Client: The target is TrbI, a type-F conjugative transfer system protein from Enterobacterales.

Target sequence: MSEQNEKPYDGDAVRDGVTMASKTSRWLKGGLLGLAGLLAMTGVAYVTAKAVTPEVVVFDMKGTVDLFMQQSSQLQLDEGRAKALTARFNAALTTSLGEWQASHNAIILVKPAVMSPQRDITDEIRADIARRTQGGM

Starting nanobody: EVQLVESGGGLVQAGGSLRLFCAASGFTFSKYLMAWLRQAPGKRREWVALIFVDGEEFYAKSVKDRFTISRDNAKNTVSLQMNSLKPEDTAIYFCAKTYLLKIEGFDSWGQGTQVTVSS

Here is the predicted structure of the unmutated complex.
């Protein structure tokens, strides 16, 4: 009769020993892996959030347009040439601002919308607008 | 140090032609707009012609179709071909540089070159 040999099966002691050790070890390893995964996801979330935070900068749009209009009016161009030069300026303005914003993680505000000190990019953008308008690279 | 040296002026009969030259040094010539200005006795200095970095040319109404500005970025020179000259073109002519959207306006540091048109 193999039923008393089923007692040497010792399944309860072996199952308890292996099951308890295996169950406890698996639960501890699962908990440690879960904690490591949470820490890794938190670290990725922190770095990602820091990388996507935009910088706020200001640009003097009105002052720039007024300066161009003043300087172009001194040339006393006929209507056709004045329109062409203004179109070059407007294209340069749009492109310069768009490329600056695309190459920086930034939001560009125009004066006077800003009450507090922010980084002012007016001189940098004016130099780029001028370069584009006058045909430089 | 920026230097602009004008030459080619002189005395010419009305209807005649002259070609002015400007030698530039001390700056990156190909970066700047170049211009010719003139000042007649008792009058304010006025612009005559302007050439953009890409070679687009602009002229005062009084000289349009008579004067031609050109530049040579390899030689750092600007020239002004003046045709069909009139007595009212009599002035000291200055070479200048400028940059768009700058407050400074024109830089003209040479002595200029005298152009005299006799009737």
């Amino acid at each position: 009769m193999s039923e008393q040999n089923e007692k040497p099966y010792d399944g309860d002691a072996v199952r308890d020993g292996v099951t308890m050790a295996s169950k406890t070890s698996r639960w501890l390893k699962g908990g440690l892996l879960g904690l490591a995964g949470l820490l890794a996801m938190t670290g990725v979330a922190y770095v990602t959030a820091k990388a996507v935070t935009p910088e706020v900068v200001v640009f003097d749009m009105k002052g720039t347009v007024d300066l161009f209009m003043q300087q172009s009016s001194q040339l006393q161009l006929d209507e056709g040439r004045a329109k062409a030069l203004t179109a070059r300026f407007n294209a340069a303005l749009t492109t310069s601002l768009g490329e600056w914003q695309a190459s920086h993680n930034a939001i560009i505000l125009v004066k006077p919308a800003v009450m507090s000190p922010q980084r002012d990019i007016t001189d940098e953008i004016r130099a780029d607008i001028a370069r584009r308008t006058q045909g430089g690279m | 140090e920026v230097q602009l040296v004008e030459s080619g002026g002189g005395l010419v009969q009305a209807g005649g032609s002259l070609r002015l030259f400007c030698a530039a040094s001390g700056f990156t010539f190909s970066k700047y707009l170049m211009a010719w200005l003139r000042q007649a006795p008792g009058k304010r200095r006025e612009w005559v012609a302007l050439i953009f970095v890409d070679g687009e040319e602009f002229y005062a109404k009084s000289v349009k179709d008579r004067f031609t500005i050109s530049r040579d970025n390899a030689k750092n020179t600007v020239s002004l071909q003046m045709n069909s000259l009139k007595p009212e073109d009599t002035a000291i002519y200055f070479c200048a540089k400028t940059y768009l959207l700058k407050i400074e306006g024109f830089d003209s540091w040479g002595q200029g070159t005298q152009v005299t048109v006799s009737s």

Consultant: All structures and binding outcomes here are computed rather than measured.

Client: Numbering sequentially along each chain, does swapping the nanobody's leucine 100 to isoleucine, in CDR3, make it a weaker binder?

Consultant: Yes, it is predicted to be far weaker. Leu100 rests against the target's helical Ala130 and Thr133, and its backbone hydrogen-bonds to Gln134. The variant has no reliable pose, so I can only infer that isoleucine, which branches nearer the backbone, fits this surface badly. The starting design remains the baseline.

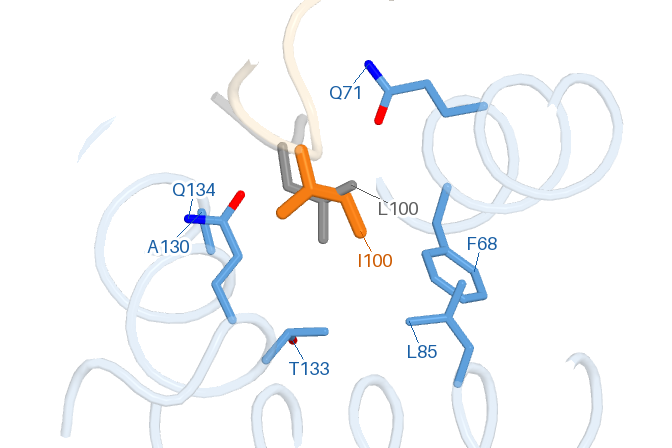
Leucine 100 to isoleucine, with the old side chain gray, the new one orange and target residues, including Ala130, Thr133 and Gln134, blue. Here and below, any dashes link polar atoms that lie close in one sampled model; the discussion ignores those that don't recur across predictions.

Client: Would lysine 102 to glutamate, also in CDR3, be expected to raise or lower binding?

Consultant: Neither; it would likely stay about the same, so the baseline stands. Lys102 hydrogen-bonds to the target's Gln71 through its backbone, while Glu102 only grazes that residue. Tolerance of a charge reversal suggests the positive charge contributes little.

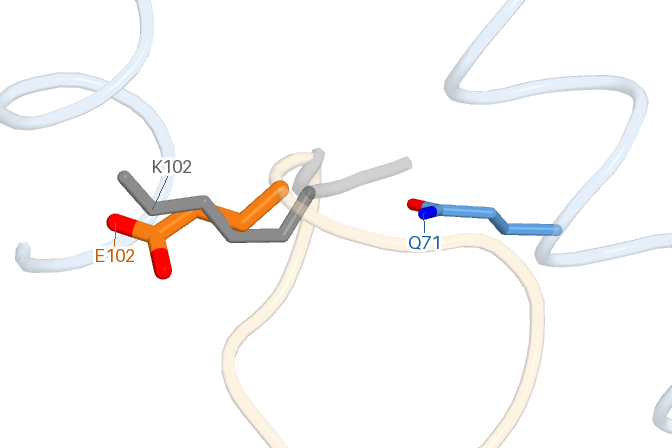
Lysine 102 to glutamate, beside the target's Gln71.

Client: Does the nanobody bind better with leucine 33 to alanine in CDR1, plus glutamate 56 to aspartate and glutamate 57 to threonine in CDR2?

Consultant: Yes, predicted binding is better, and this becomes the baseline. Ala33 keeps leucine's contact with the target's Gln134 and adds a backbone hydrogen bond to it. Asp56 retains the salt bridges to target Arg81 and Arg88, and Thr57 retains the backbone bond to Arg81.

Elsewhere, the binder's Phe58 reaches target Leu85 and its Lys61 reaches target Leu77, while its Leu50 and Tyr99 lose packing. Smaller side chains may let the loops settle differently, but no single swap can take the credit.

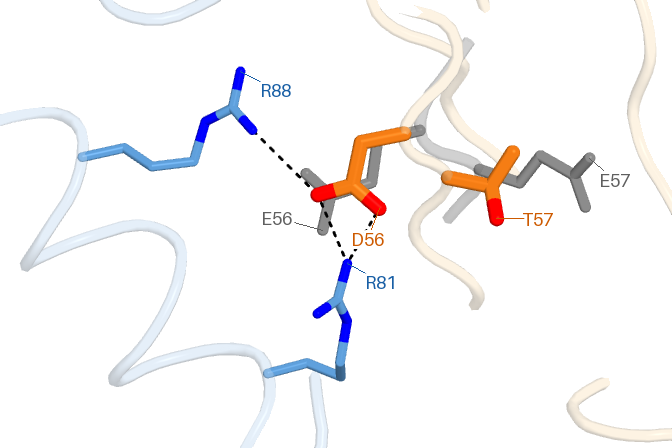
Glutamate 56 to aspartate and glutamate 57 to threonine, with the target's Arg81 and Arg88.

Client: If we swap isoleucine 103 to proline in CDR3, do we lose affinity?

Consultant: No, we are predicted to gain it, and Pro103 joins the baseline. Ile103 merely brushes the target's Leu67, and proline brushes Leu67 and Gln71, so contacts don't explain the gain. Proline restricts the backbone and may steady the loop in a useful shape.

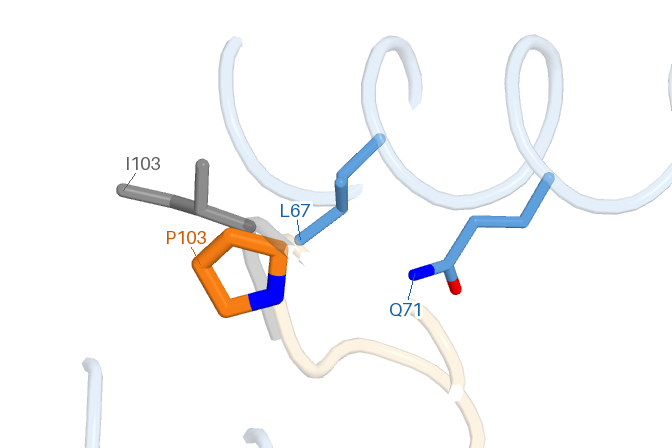
Isoleucine 103 to proline, near the target's Leu67 and Gln71.

Client: Does the variant with phenylalanine 52 to tryptophan in CDR2 and lysine 102 to histidine lose affinity?

Consultant: Yes, computed affinity falls sharply, and neither swap is kept. Phe52 lies against the target's Leu85, Arg88 and Gln134; tryptophan trades Arg88 for Thr133. His102 preserves the backbone bond to target Gln71. The binder's Val53 loses its backbone bond to target Gln134, while neighboring Asp54 gains one. The larger ring may displace CDR2, although this variant alone cannot separate the swaps.

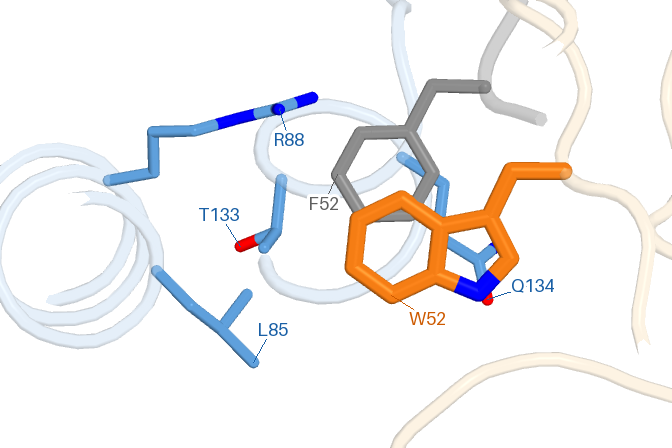
Phenylalanine 52 to tryptophan, among the target's Leu85, Arg88, Thr133 and Gln134.

Client: Is glutamate 104 to aspartate, in CDR3, expected to enhance or reduce affinity?

Consultant: It is expected to do neither, and the baseline keeps glutamate. Neither residue makes lasting contact with the target, so shortening the side chain while preserving its charge plausibly changes little.

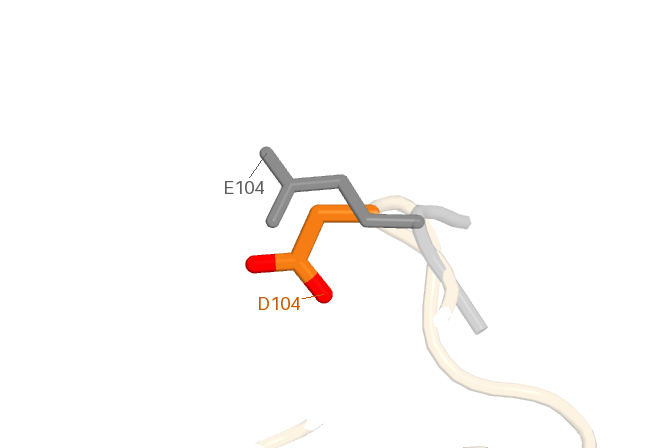
Glutamate 104 to aspartate, with no target residue close enough to draw.

Client: Does aspartate 54 to tyrosine, in CDR2, make this a weaker binder?

Consultant: Yes, much weaker in the prediction, so aspartate stays. Asp54 forms a salt bridge with the target's Arg88 and sits against Gly135. The variant cannot be placed on the target with confidence. Tyrosine removes the negative charge and adds a bulky ring, and either could be responsible.

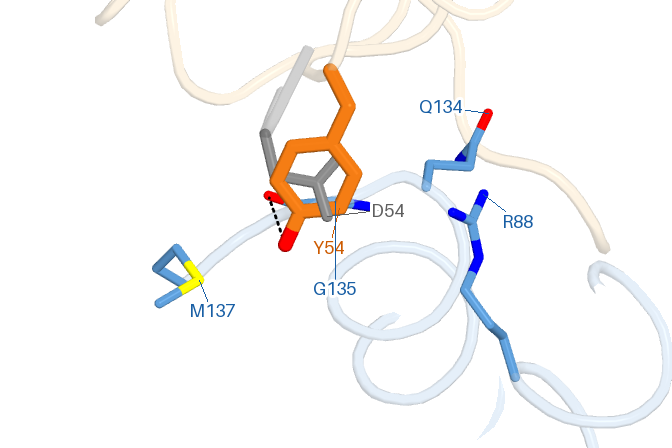
Aspartate 54 to tyrosine, with the target's Arg88, Gln134, Gly135 and Met137.

Client: Take aspartate 56 to glutamate and tyrosine 59 to asparagine in CDR2, with leucine 101 to isoleucine in CDR3. Would they raise or lower binding relative to the baseline?

Consultant: They are expected to lower it, and none is carried forward. Glu56 keeps the salt bridges to the target's arginines, and binder position 59 is peripheral with either residue. Leu101 nestles among target Thr64, Phe68, Phe89, Arg126 and Ile129; isoleucine gives up Thr64 and Ile129 and picks up Ala130. The binder's Leu100 also comes away from target Ala130 and Thr133. Poorer hydrophobic fit in CDR3 is plausible, but the swaps are not isolated.

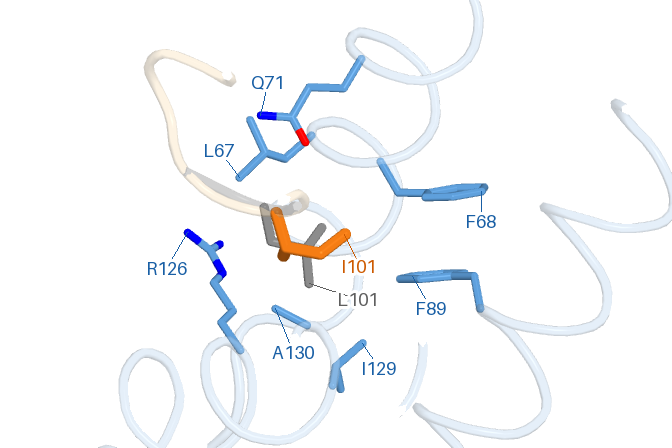
Leucine 101 to isoleucine, with target residues including Phe68, Phe89, Arg126, Ile129 and Ala130.

Client: Does the nanobody bind better with phenylalanine 58 to glutamate, in CDR2?

Consultant: No, modelled binding is far worse, and the baseline holds. Phe58 covers the target's Leu77, Arg81 and Leu85, whereas no dependable pose emerges with glutamate. An acid might seem suited to the arginine, but it probably cannot replace a nonpolar ring against those leucines.

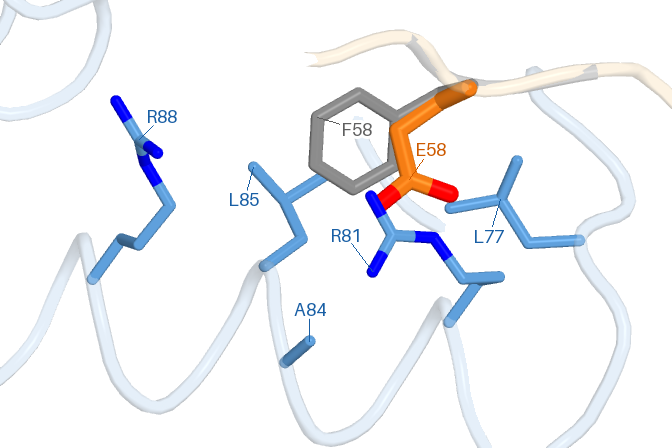
Phenylalanine 58 to glutamate, laid onto the earlier design's pose near the target's Leu77, Arg81 and Leu85.

Client: If we combine phenylalanine 58 to valine with threonine 98 to tyrosine and lysine 102 to asparagine in CDR3, do we lose affinity?

Consultant: Yes, predicted affinity drops steeply, so the variant is set aside. Val58 still meets the target's Leu77 and Arg81 but no longer reaches Leu85. Thr98 skims target Gln134, and the larger tyrosine only skims Gln71, Leu75 and Gln134. Asn102 keeps the backbone bond to target Gln71. The binder's Lys61 loses its backbone bond to target Gln76 and its contact with Leu77. Thinner coverage of the leucines may matter, though the other swaps could contribute.

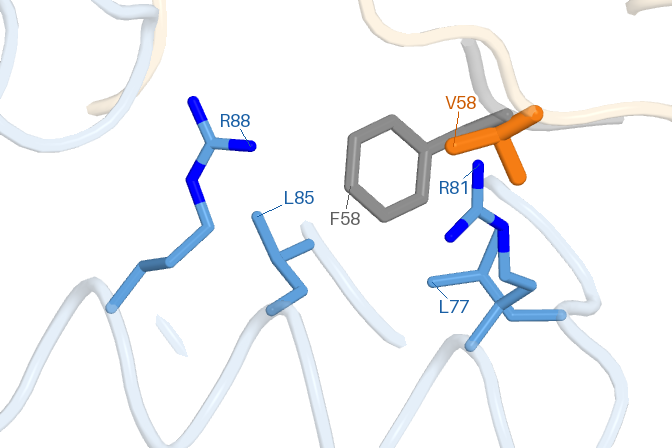
Phenylalanine 58 to valine, with the target's Leu77, Arg81, Leu85 and Arg88.

Client: Does the variant with only phenylalanine 52 to tryptophan lose affinity?

Consultant: Yes, a large loss is predicted even without the histidine swap, so Phe52 stays. Tryptophan keeps the target's Leu85, Arg88 and Gln134 and adds Thr133. Some neighbors gain contacts, but the binder's Ala33, Val53 and Phe58 lose their packing against target Gln134, Gly135 and Leu85, respectively. The bigger ring seems to fit at their expense.

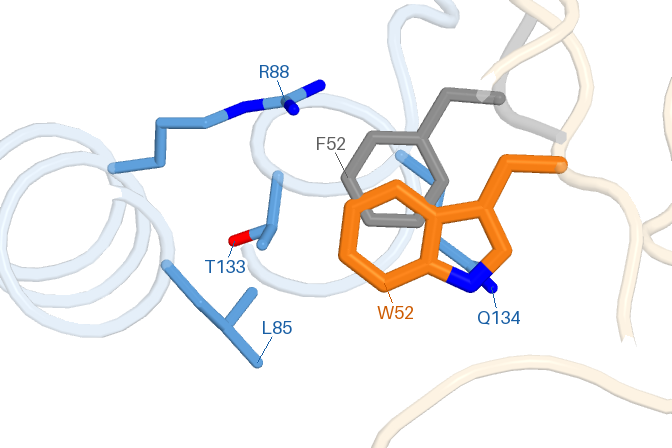
Phenylalanine 52 to tryptophan, beside the target's Leu85, Arg88, Thr133 and Gln134.

Client: Is threonine 98 to valine, together with lysine 102 to serine, expected to enhance or reduce affinity?

Consultant: It is expected to enhance it, and both swaps enter the baseline. Thr98 has only a glancing contact with the target's Gln134, and Val98 has no steady contact at all. Ser102 makes the same backbone bond to target Gln71 as lysine. The contacts leave this gain unexplained; either swap might help CDR3 hold its shape.

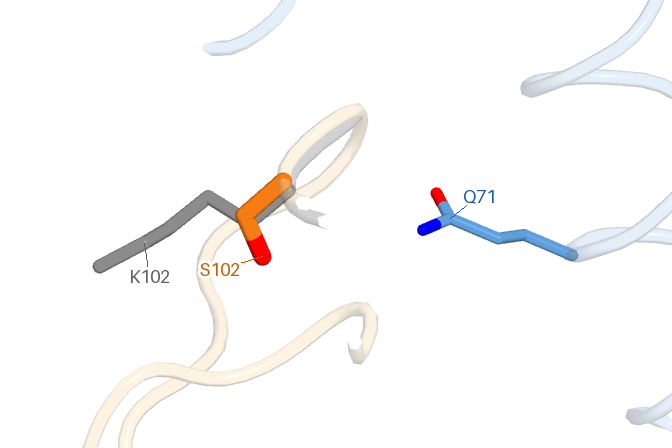
Lysine 102 to serine, beside the target's Gln71.

Client: Does leucine 100 to asparagine weaken binding?

Consultant: Yes, predicted binding is far weaker, and leucine is retained. Leu100 sits against the target's Ala130 and Thr133, while asparagine only brushes Gln71, Ala127 and Ala130. The binder's Lys31 also loses its backbone bond to target Gln134. Taken with the isoleucine result, this suggests the site needs both nonpolar character and leucine's shape.

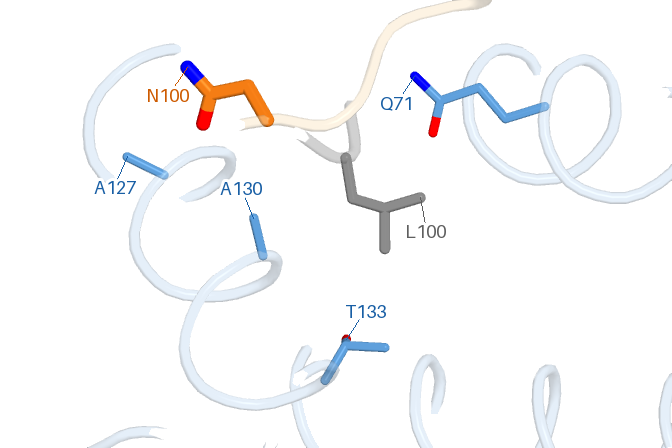
Leucine 100 to asparagine, with the target's Gln71, Ala127, Ala130 and Thr133.

Client: Is binding better with alanine 33 to tyrosine, phenylalanine 58 to tryptophan and leucine 101 to serine?

Consultant: No, it is computed to be far worse, leaving the baseline unchanged. Ala33 lies against the target's Gln134, Phe58 against its Leu77, Arg81 and Leu85, and Leu101 among its Leu67, Phe68, Phe89, Arg126 and Ile129. The variant yields no trustworthy pose. The larger rings may crowd their sites, and small, polar serine may leave a hydrophobic pocket unfilled, but the blame cannot be divided.

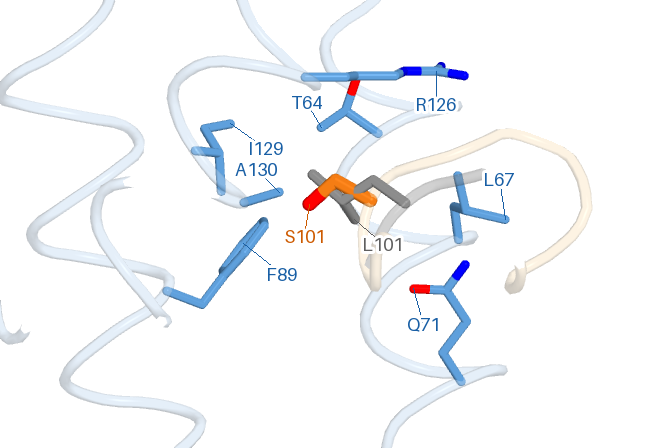
Leucine 101 to serine, with target residues including Leu67, Phe89, Arg126 and Ile129.

Client: Would phenylalanine 52 to tyrosine with tyrosine 59 to isoleucine raise or lower binding?

Consultant: The pair is predicted to lower it greatly and is not kept. Tyr52 meets the same target residues as phenylalanine: Leu85, Arg88, Thr133 and Gln134. Binder position 59 remains marginal. Contacts shift elsewhere, with some gained, but the binder's Lys31 loses its bond to target Gln134, and its Lys61 and Leu100 come away from target Leu77 and Ala130. The added hydroxyl may disturb a snug site, though Ile59 could also be responsible.

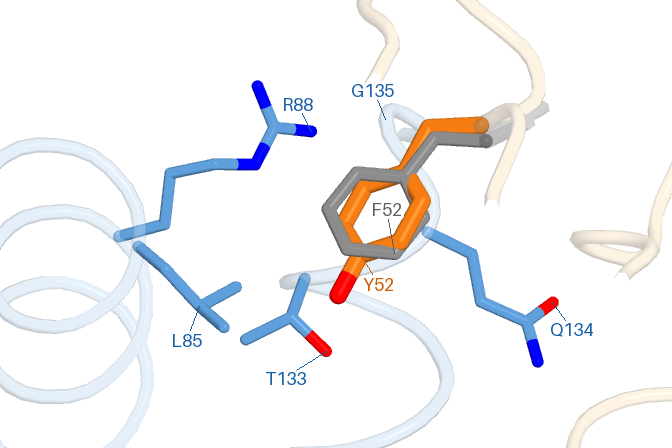
Phenylalanine 52 to tyrosine, among the target's Leu85, Arg88, Thr133, Gln134 and Gly135.

Client: Which design is best overall?

Consultant: The one carrying leucine 33 to alanine, glutamate 56 to aspartate, glutamate 57 to threonine, threonine 98 to valine, lysine 102 to serine and isoleucine 103 to proline. It is predicted to bind far better than the start, with moderate confidence in the modelled interface.

Final sequence: EVQLVESGGGLVQAGGSLRLFCAASGFTFSKYAMAWLRQAPGKRREWVALIFVDGDTFYAKSVKDRFTISRDNAKNTVSLQMNSLKPEDTAIYFCAKVYLLSPEGFDSWGQGTQVTVSS

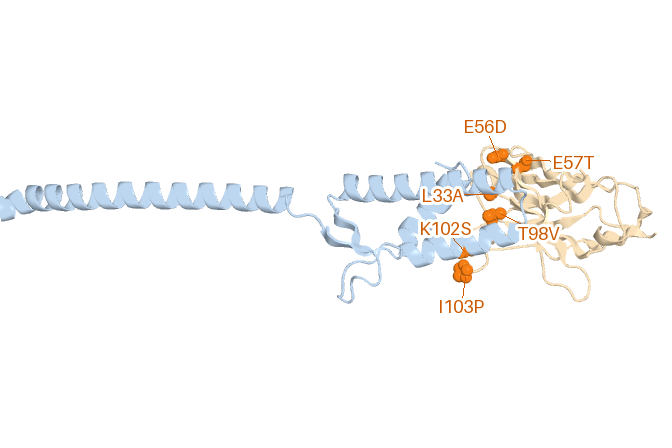
The final complex, with the target pale blue, the binder pale orange and side chains that differ from the start as orange spheres.

Client: What does this target want from a binder?

Consultant: The predictions favor closely fitted hydrophobic side chains with acids alongside. On the binder, that means Leu100 against target Ala130 and Thr133, Leu101 in the pocket around target Phe68 and Phe89, and Phe52 and Phe58 around target Leu85. The binder's Asp54 and Asp56 pair with target Arg88, Asp56 also with Arg81, and framework Lys64 with target Asp78. Backbone hydrogen bonds hold the target's Gln71 and Gln134.

The predicted gains come from around that core: proline at binder position 103, and combinations bringing smaller residues to 33, 56 and 57, or valine to 98 with serine at 102. The predictions argue against enlarging the ring at 52, replacing the acid at 54 with a bulky aromatic, giving up phenylalanine at 58, or changing leucine's shape or polarity at 100 and, less certainly, 101.